Designing a minibinder against 6-carboxy-5,6,7,8-tetrahydropterin synthase

The binder covers a patch of strands, loops and short helical stretches on 6-carboxy-5,6,7,8-tetrahydropterin synthase from Flammeovirgaceae, a surface that mixes charged side chains with nonpolar ones. Every structure and outcome here comes from computer prediction, and none is a laboratory measurement.

The target, possibly one domain of the enzyme: MKIFKSYTFEAAHFLPHMPEGHPCRRIHGHSWKMELHFDGELVMPYEWLIDFHEIDTAVDPIYKILDHNFLNEVEGLENPTSEVISIWVWNKVKAKLPALYKVVIFETPEAGSEYLGE

The 93-residue starting binder: NHYLRRQKRSKRIMARVLRAQLQKLQRRAKEQDLSNKALDLIEEFKNQFEDAKELFRKVENSDDDDEMDRLVDKVNEAFLAMAKTHRQIIAEL

At the start, the binder's helix 1 lies along the target's Glu10, Ala11, Ile27 to Ser31, His68 and Asn69. Helix 3 meets the target's Arg26, Ile27, Phe70 and Glu73. Mutations are always in the binder, and each candidate is made from and compared with the parent sequence, the best design so far.

1. What does A20P do in helix 1? Result: It is predicted to be very harmful. The binder's Ala20 rests against the target's His68, whereas with proline the binder has no reliably predicted placement. Proline lacks the backbone NH that a helix uses for hydrogen bonding, so it probably distorts this one. The parent sequence stays.

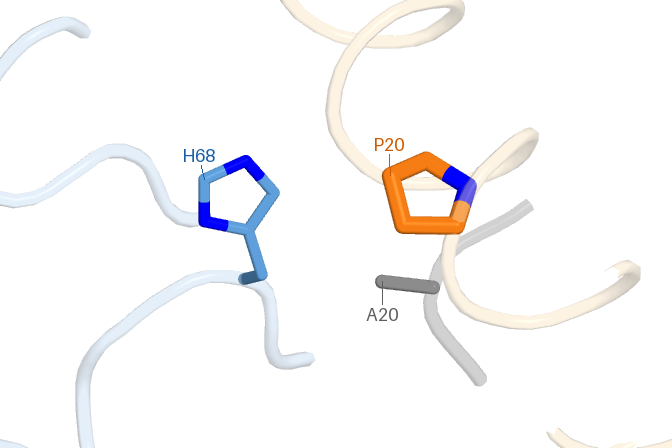
A20P beside the target's His68, with the old side chain in gray, the new one in orange and target residues in blue. These views use one predicted model apiece and draw its polar contacts as dashes; a bond that most other predictions lack is treated as absent in the text.

2. How does the binder fare with R16K in helix 1 and F79W in helix 3? Result: It ranks about the same. Lys16 keeps Arg16's salt bridge to the target's Glu10. Trp79 covers the target's Ile27 and Phe70, as Phe79 does, and also reaches Ala12, while the binder's Gln21 adds a hydrogen bond to the target's Asn69. Preserving the charge and the aromatic ring seems to preserve the fit, but neither mutation is kept.

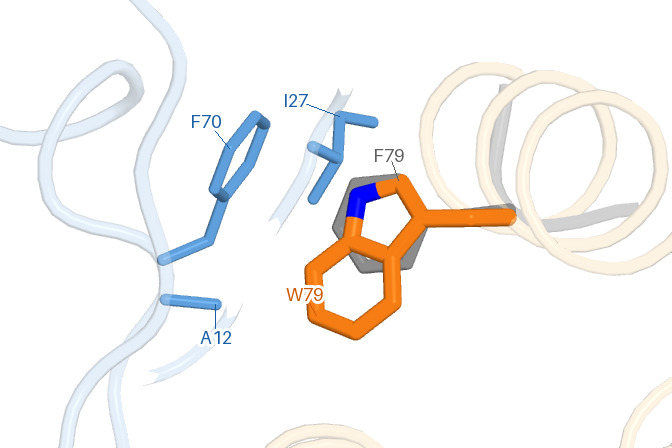
F79W with the target's Ala12, Ile27 and Phe70.

3. What follows from K24L in helix 1 and V72P in helix 3? Result: The pair is predicted to be harmless, with no gain. Lys24's faint contact with the target's Asp67 disappears, as does Val72's packing on the target's Arg26. The binder's Asn76 loses its hydrogen bond and Phe79 its hold on the target's Ile27 and Phe70, while Met14 picks up the target's Ala12. The contacts do not explain why these losses cost so little. The parent sequence is unchanged.

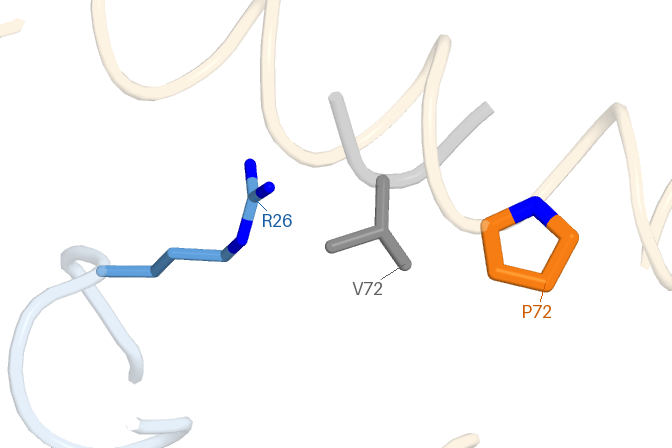
V72P next to the target's Arg26.

4. Where do Q21I in helix 1 and N47R in helix 2 take the design? Result: It is far superior by the score. Gln21 hydrogen-bonds to the backbone of the target's His68, yet Ile21 only grazes His68 and Asn69, and position 47 has no lasting contact before or after. The gains appear in helix 3, where Phe79 reaches the target's Ala12, Leu80 its Ile27 and Ala83 its Phe70. The binder may settle more snugly, though neither mutation can be credited alone. Both enter the parent sequence.

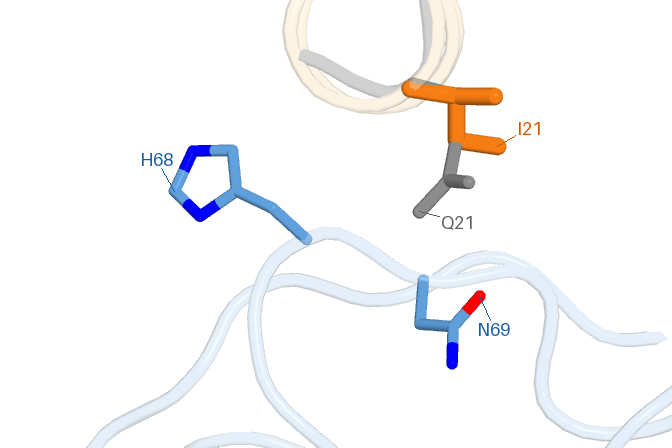
Q21I with the target's His68 and Asn69.

5. What about A15E in helix 1, with N76D and L80R in helix 3? Result: This candidate ranks better. Position 15 stays clear of the target. Asp76, like Asn76, lies against the target's Arg26 and hydrogen-bonds to its Ile27 backbone, now bringing a negative charge near that arginine. Arg80 keeps Leu80's contact with Ile27, extends to the target's Phe14 and hydrogen-bonds to its Arg25 backbone. Either the charge or the longer reach could help, and all three mutations are carried forward.

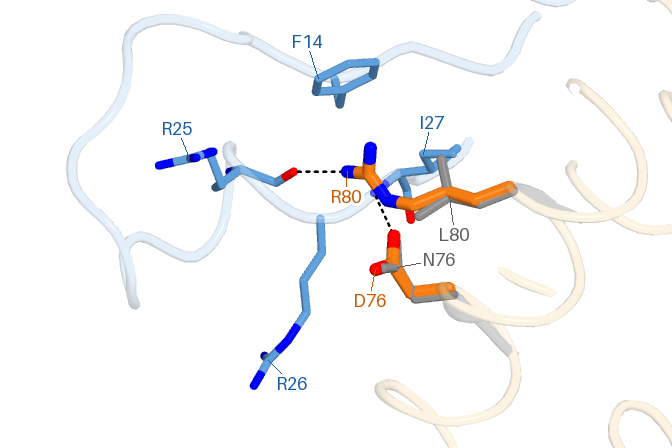
L80R and N76D with the target's Phe14, Arg25, Arg26 and Ile27.

6. How do I13V, F45Y and D69A, one in each helix, compare with the parent sequence? Result: They are expected to reduce affinity sharply. Ile13 spans the target's Glu10, Gly29, His30 and Ser31, and the shorter Val13 misses Ser31. Tyr45 newly brushes the target's Phe70, and binder position 69 remains out of contact. Helix 1 gains some packing on the target's Glu10 and Phe70, to no avail. A poorer fit at position 13 is plausible, although the other mutations might disturb the binder's fold. All are dropped.

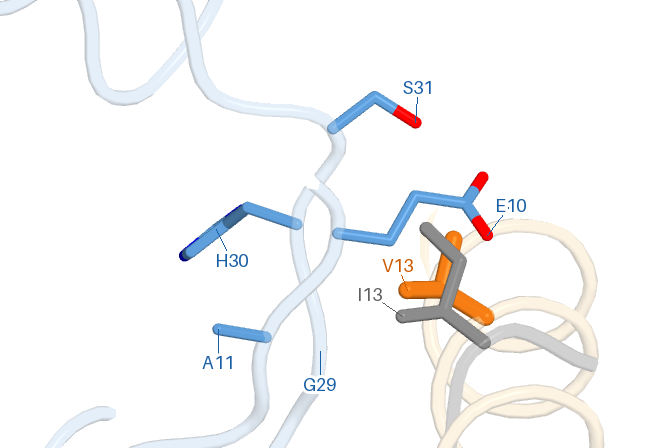
I13V with the target's Glu10, Ala11, Gly29, His30 and Ser31.

7. What happens with H86R, near the end of helix 3? Result: The mutation is predicted to be helpful. His86 hydrogen-bonds to the target's Glu73, while Arg86 forms a salt bridge with it and also hydrogen-bonds to the target's Asn69. Arginine's long, positively charged side chain apparently suits this pair of partners. H86R joins the parent sequence.

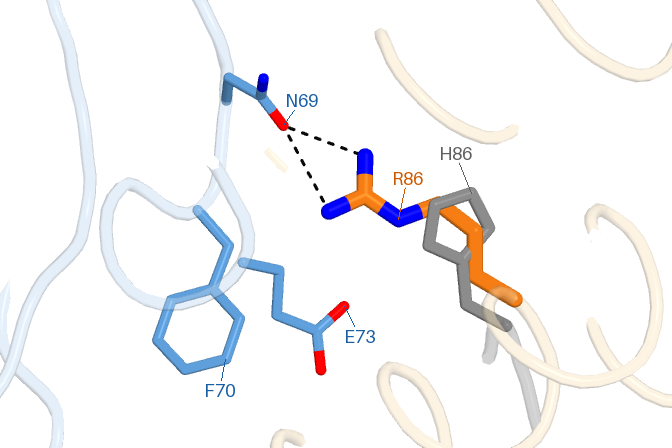
H86R with the target's Asn69, Phe70 and Glu73.

8. What does the charge reversal D76K do in helix 3? Result: The design ranks far worse. Lys76 touches the target's Ile27 but gives up Asp76's hydrogen bond to that backbone and its packing on Arg26. The binder's Arg80 also loses its hydrogen bond to the target's Arg25, and Arg86 its salt bridge to the target's Glu73. A long positive side chain near the target's arginines probably unsettles the helix's seating. Asp76 stays.

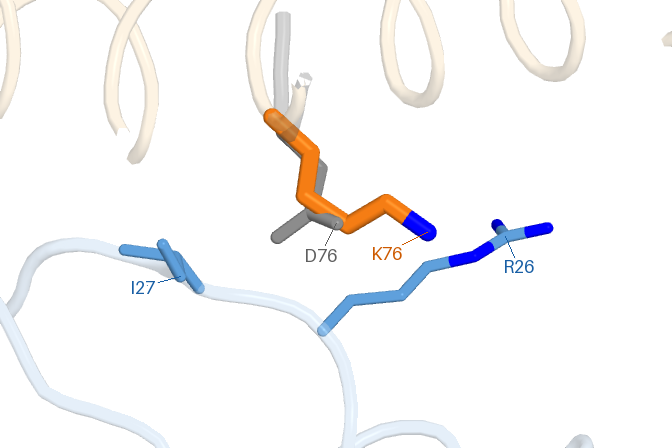
D76K with the target's Arg26 and Ile27.

9. How does I21M in helix 1 work out alongside F79E in helix 3? Result: The candidate is inferior by the score. Met21 packs against the target's Asn69 and Phe70, where Ile21 makes only glancing contact. Glu79, however, keeps Ile27 and loses the target's Ala12 and Phe70, both covered by Phe79. Helix 1 makes new contacts around the target's Ile27, but Arg86 loses its salt bridge. A charge on this nonpolar patch is the likelier culprit, and neither mutation is retained.

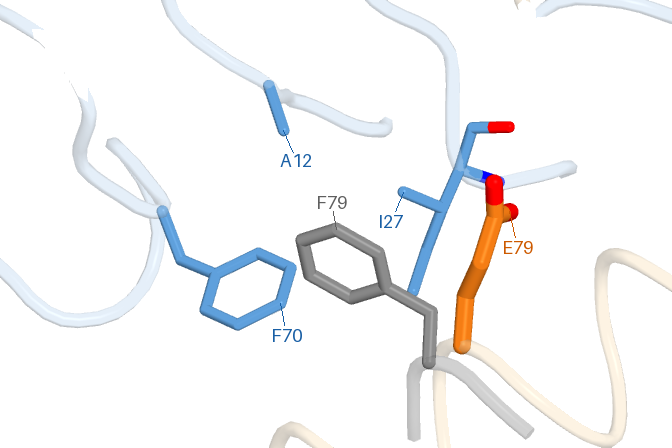
F79E with the target's Ala12, Ile27 and Phe70.

10. What comes of K11F and M14Q in helix 1, combined with D76K? Result: A large drop in affinity is expected. Phe11 loses Lys11's light touch on the target's Ile27 and His28, and Gln14 trades Met14's packing on His28 for a hydrogen bond to the Ile27 backbone. Lys76 only skims the target's Arg25 and Ile27, and the binder's Arg80 loses its contacts. Since D76K ranks far worse alone, it could account for the drop, leaving the other two hard to judge. The parent sequence stands.

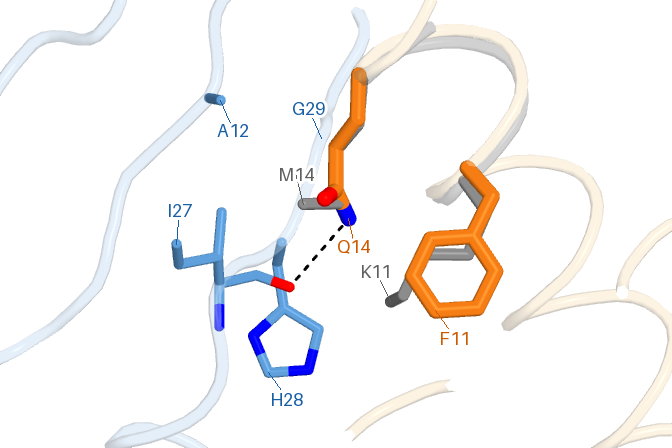
M14Q and K11F with the target's Ala12, Ile27, His28 and Gly29.

11. What is the effect of R80W and R86H in helix 3? Result: Together they are predicted to be very harmful. Trp80 packs on the target's Phe14 and Ile27 but lacks Arg80's hydrogen bond to Arg25. His86 touches the target's Phe70 and hydrogen-bonds to Glu73, without Arg86's salt bridge or link to Asn69. The binder's Ser10 and Asp76 also lose their hydrogen bonds to the target's backbone. Undoing H86R probably explains part of the loss, and tryptophan's bulk may add to it. Both are set aside.

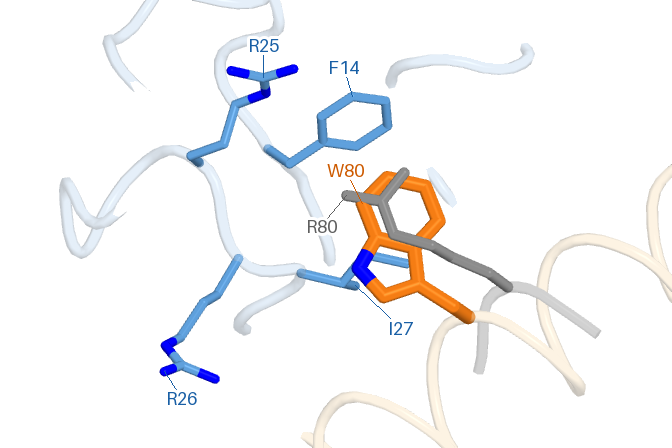
R80W with the target's Phe14, Arg25, Arg26 and Ile27.

12. How does the design respond to A20L in helix 1, with A83R and R86K in helix 3? Result: It is far inferior by the score. Leu20 meets the target's His68 as Ala20 does. Arg83 keeps Ala83's contact with the target's Phe70 and adds a salt bridge to Glu73, but Lys86 holds neither of Arg86's partners, and the binder's Arg87 stops packing on Glu73. The new salt bridge seems a poor substitute, though crowding at 20 or 83 could also matter. None is kept.

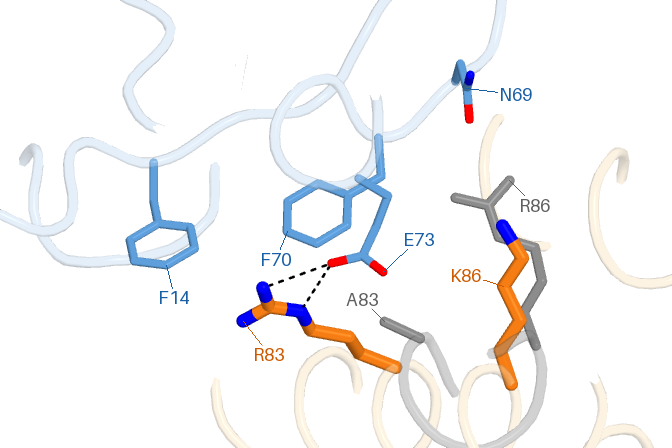
A83R and R86K with the target's Phe14, Asn69, Phe70 and Glu73.

13. What does M14R do in helix 1? Result: It ranks worse. Arg14 packs on the target's Ile27 and His28, like Met14, and adds a hydrogen bond to the Ile27 backbone. Farther away, the binder's Arg86 loses its salt bridge to the target's Glu73. The charged side chain may shift the binder enough to outweigh the local gain, so Met14 remains.

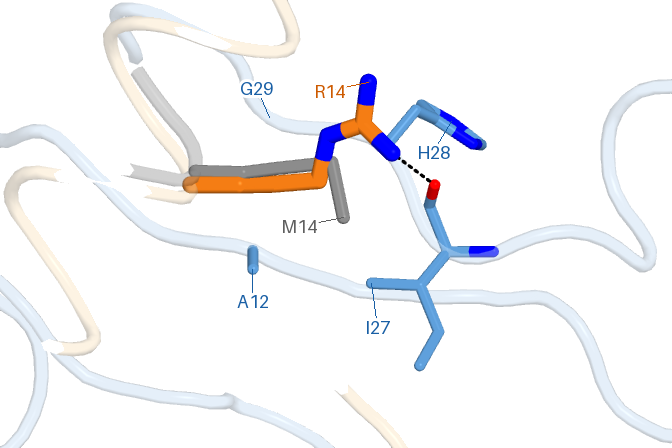
M14R with the target's Ala12, Ile27, His28 and Gly29.

14. And I13T in helix 1, with F79I and R87E in helix 3? Result: This set is expected to reduce affinity greatly. Thr13, like valine earlier, misses the target's Ser31. Ile79 keeps the target's Ile27 and Phe70 but not Ala12. Glu87 loses Arg87's packing and salt bridge with the target's Glu73, which it would tend to repel. Neighboring contacts rearrange too, and any of the three could contribute. The parent sequence is retained.

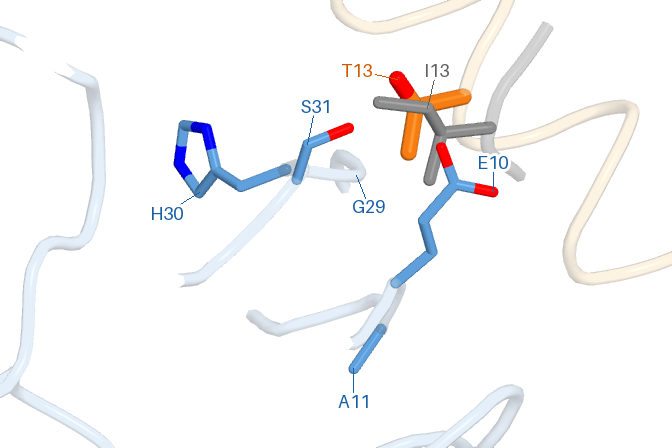
I13T with the target's Glu10, Ala11, Gly29, His30 and Ser31.

15. How does R80K play out in helix 3? Result: It is predicted to be harmless, ranking about level. Lys80 keeps Arg80's packing on the target's Ile27 but drops the Phe14 contact and the hydrogen bond to Arg25. Those extras therefore look dispensable, which cautions against crediting them for the gain in candidate 5. With nothing gained, Arg80 stays.

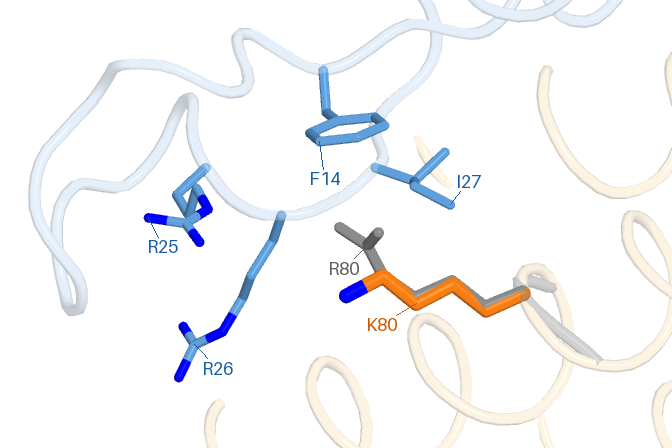
R80K with the target's Phe14, Arg25, Arg26 and Ile27.

16. What do S10A and V17I do in helix 1? Result: The pair ranks worse. Without serine's hydroxyl, Ala10 cannot keep the hydrogen bond to the backbone of the target's Gly29 and only brushes it. Ile17 retains Val17's contacts with the target's Ala11, His68 and Asn69 and adds Glu10 and Ala12. The lost bond or a tight fit for isoleucine could be responsible, and neither mutation is adopted.

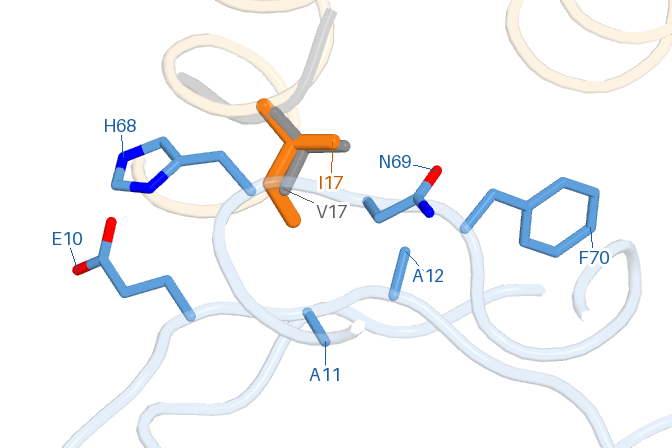
V17I with the target's Glu10, Ala11, Ala12, His68, Asn69 and Phe70.

The best design overall is candidate 7, carrying A15E, Q21I, N47R, N76D, L80R and H86R. It ranks far better than the start, and its interface is predicted with confidence.

Its sequence: NHYLRRQKRSKRIMERVLRAILQKLQRRAKEQDLSNKALDLIEEFKRQFEDAKELFRKVENSDDDDEMDRLVDKVDEAFRAMAKTRRQIIAEL

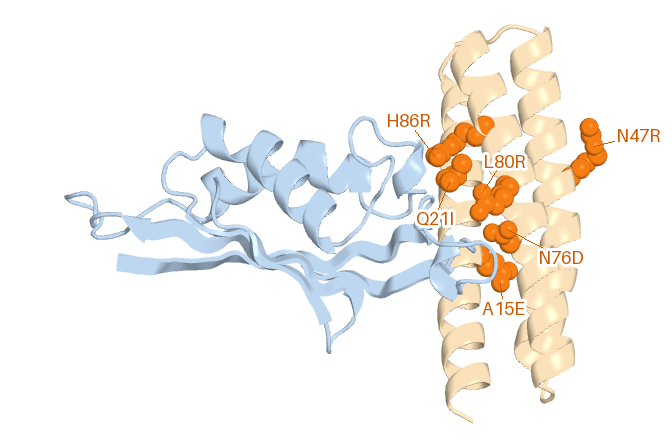
The final complex, with the target in pale blue, the binder in pale orange and side chains that differ from the start as orange spheres.

What does this target want from a binder? On helix 3, the predictions favor Arg86 and Arg87 facing the target's Glu73, and a short hydrogen-bonding side chain, here Asp76, beside the target's Arg26 and Ile27. They favor an aromatic residue at 79 over the target's Ala12, Ile27 and Phe70, and accept arginine or lysine at 80.

On helix 1, they favor Ser10 against the target's Gly29 backbone, a positive charge at 16 for the target's Glu10, and nonpolar packing from Ile13, Met14, Val17 and Ala20. Ile21 and Arg47 are favored as a pair, despite little direct contact.

The clearest things to avoid are proline at 20, lysine at 76 and arginine at 14. Candidates with a shorter side chain at 13, an acid at 79 or 87, or lysine at 86 also rank lower, though each carries other mutations. Extra contacts alone do not earn a better prediction, especially when the salt bridge from Arg86 to the target's Glu73 is lost.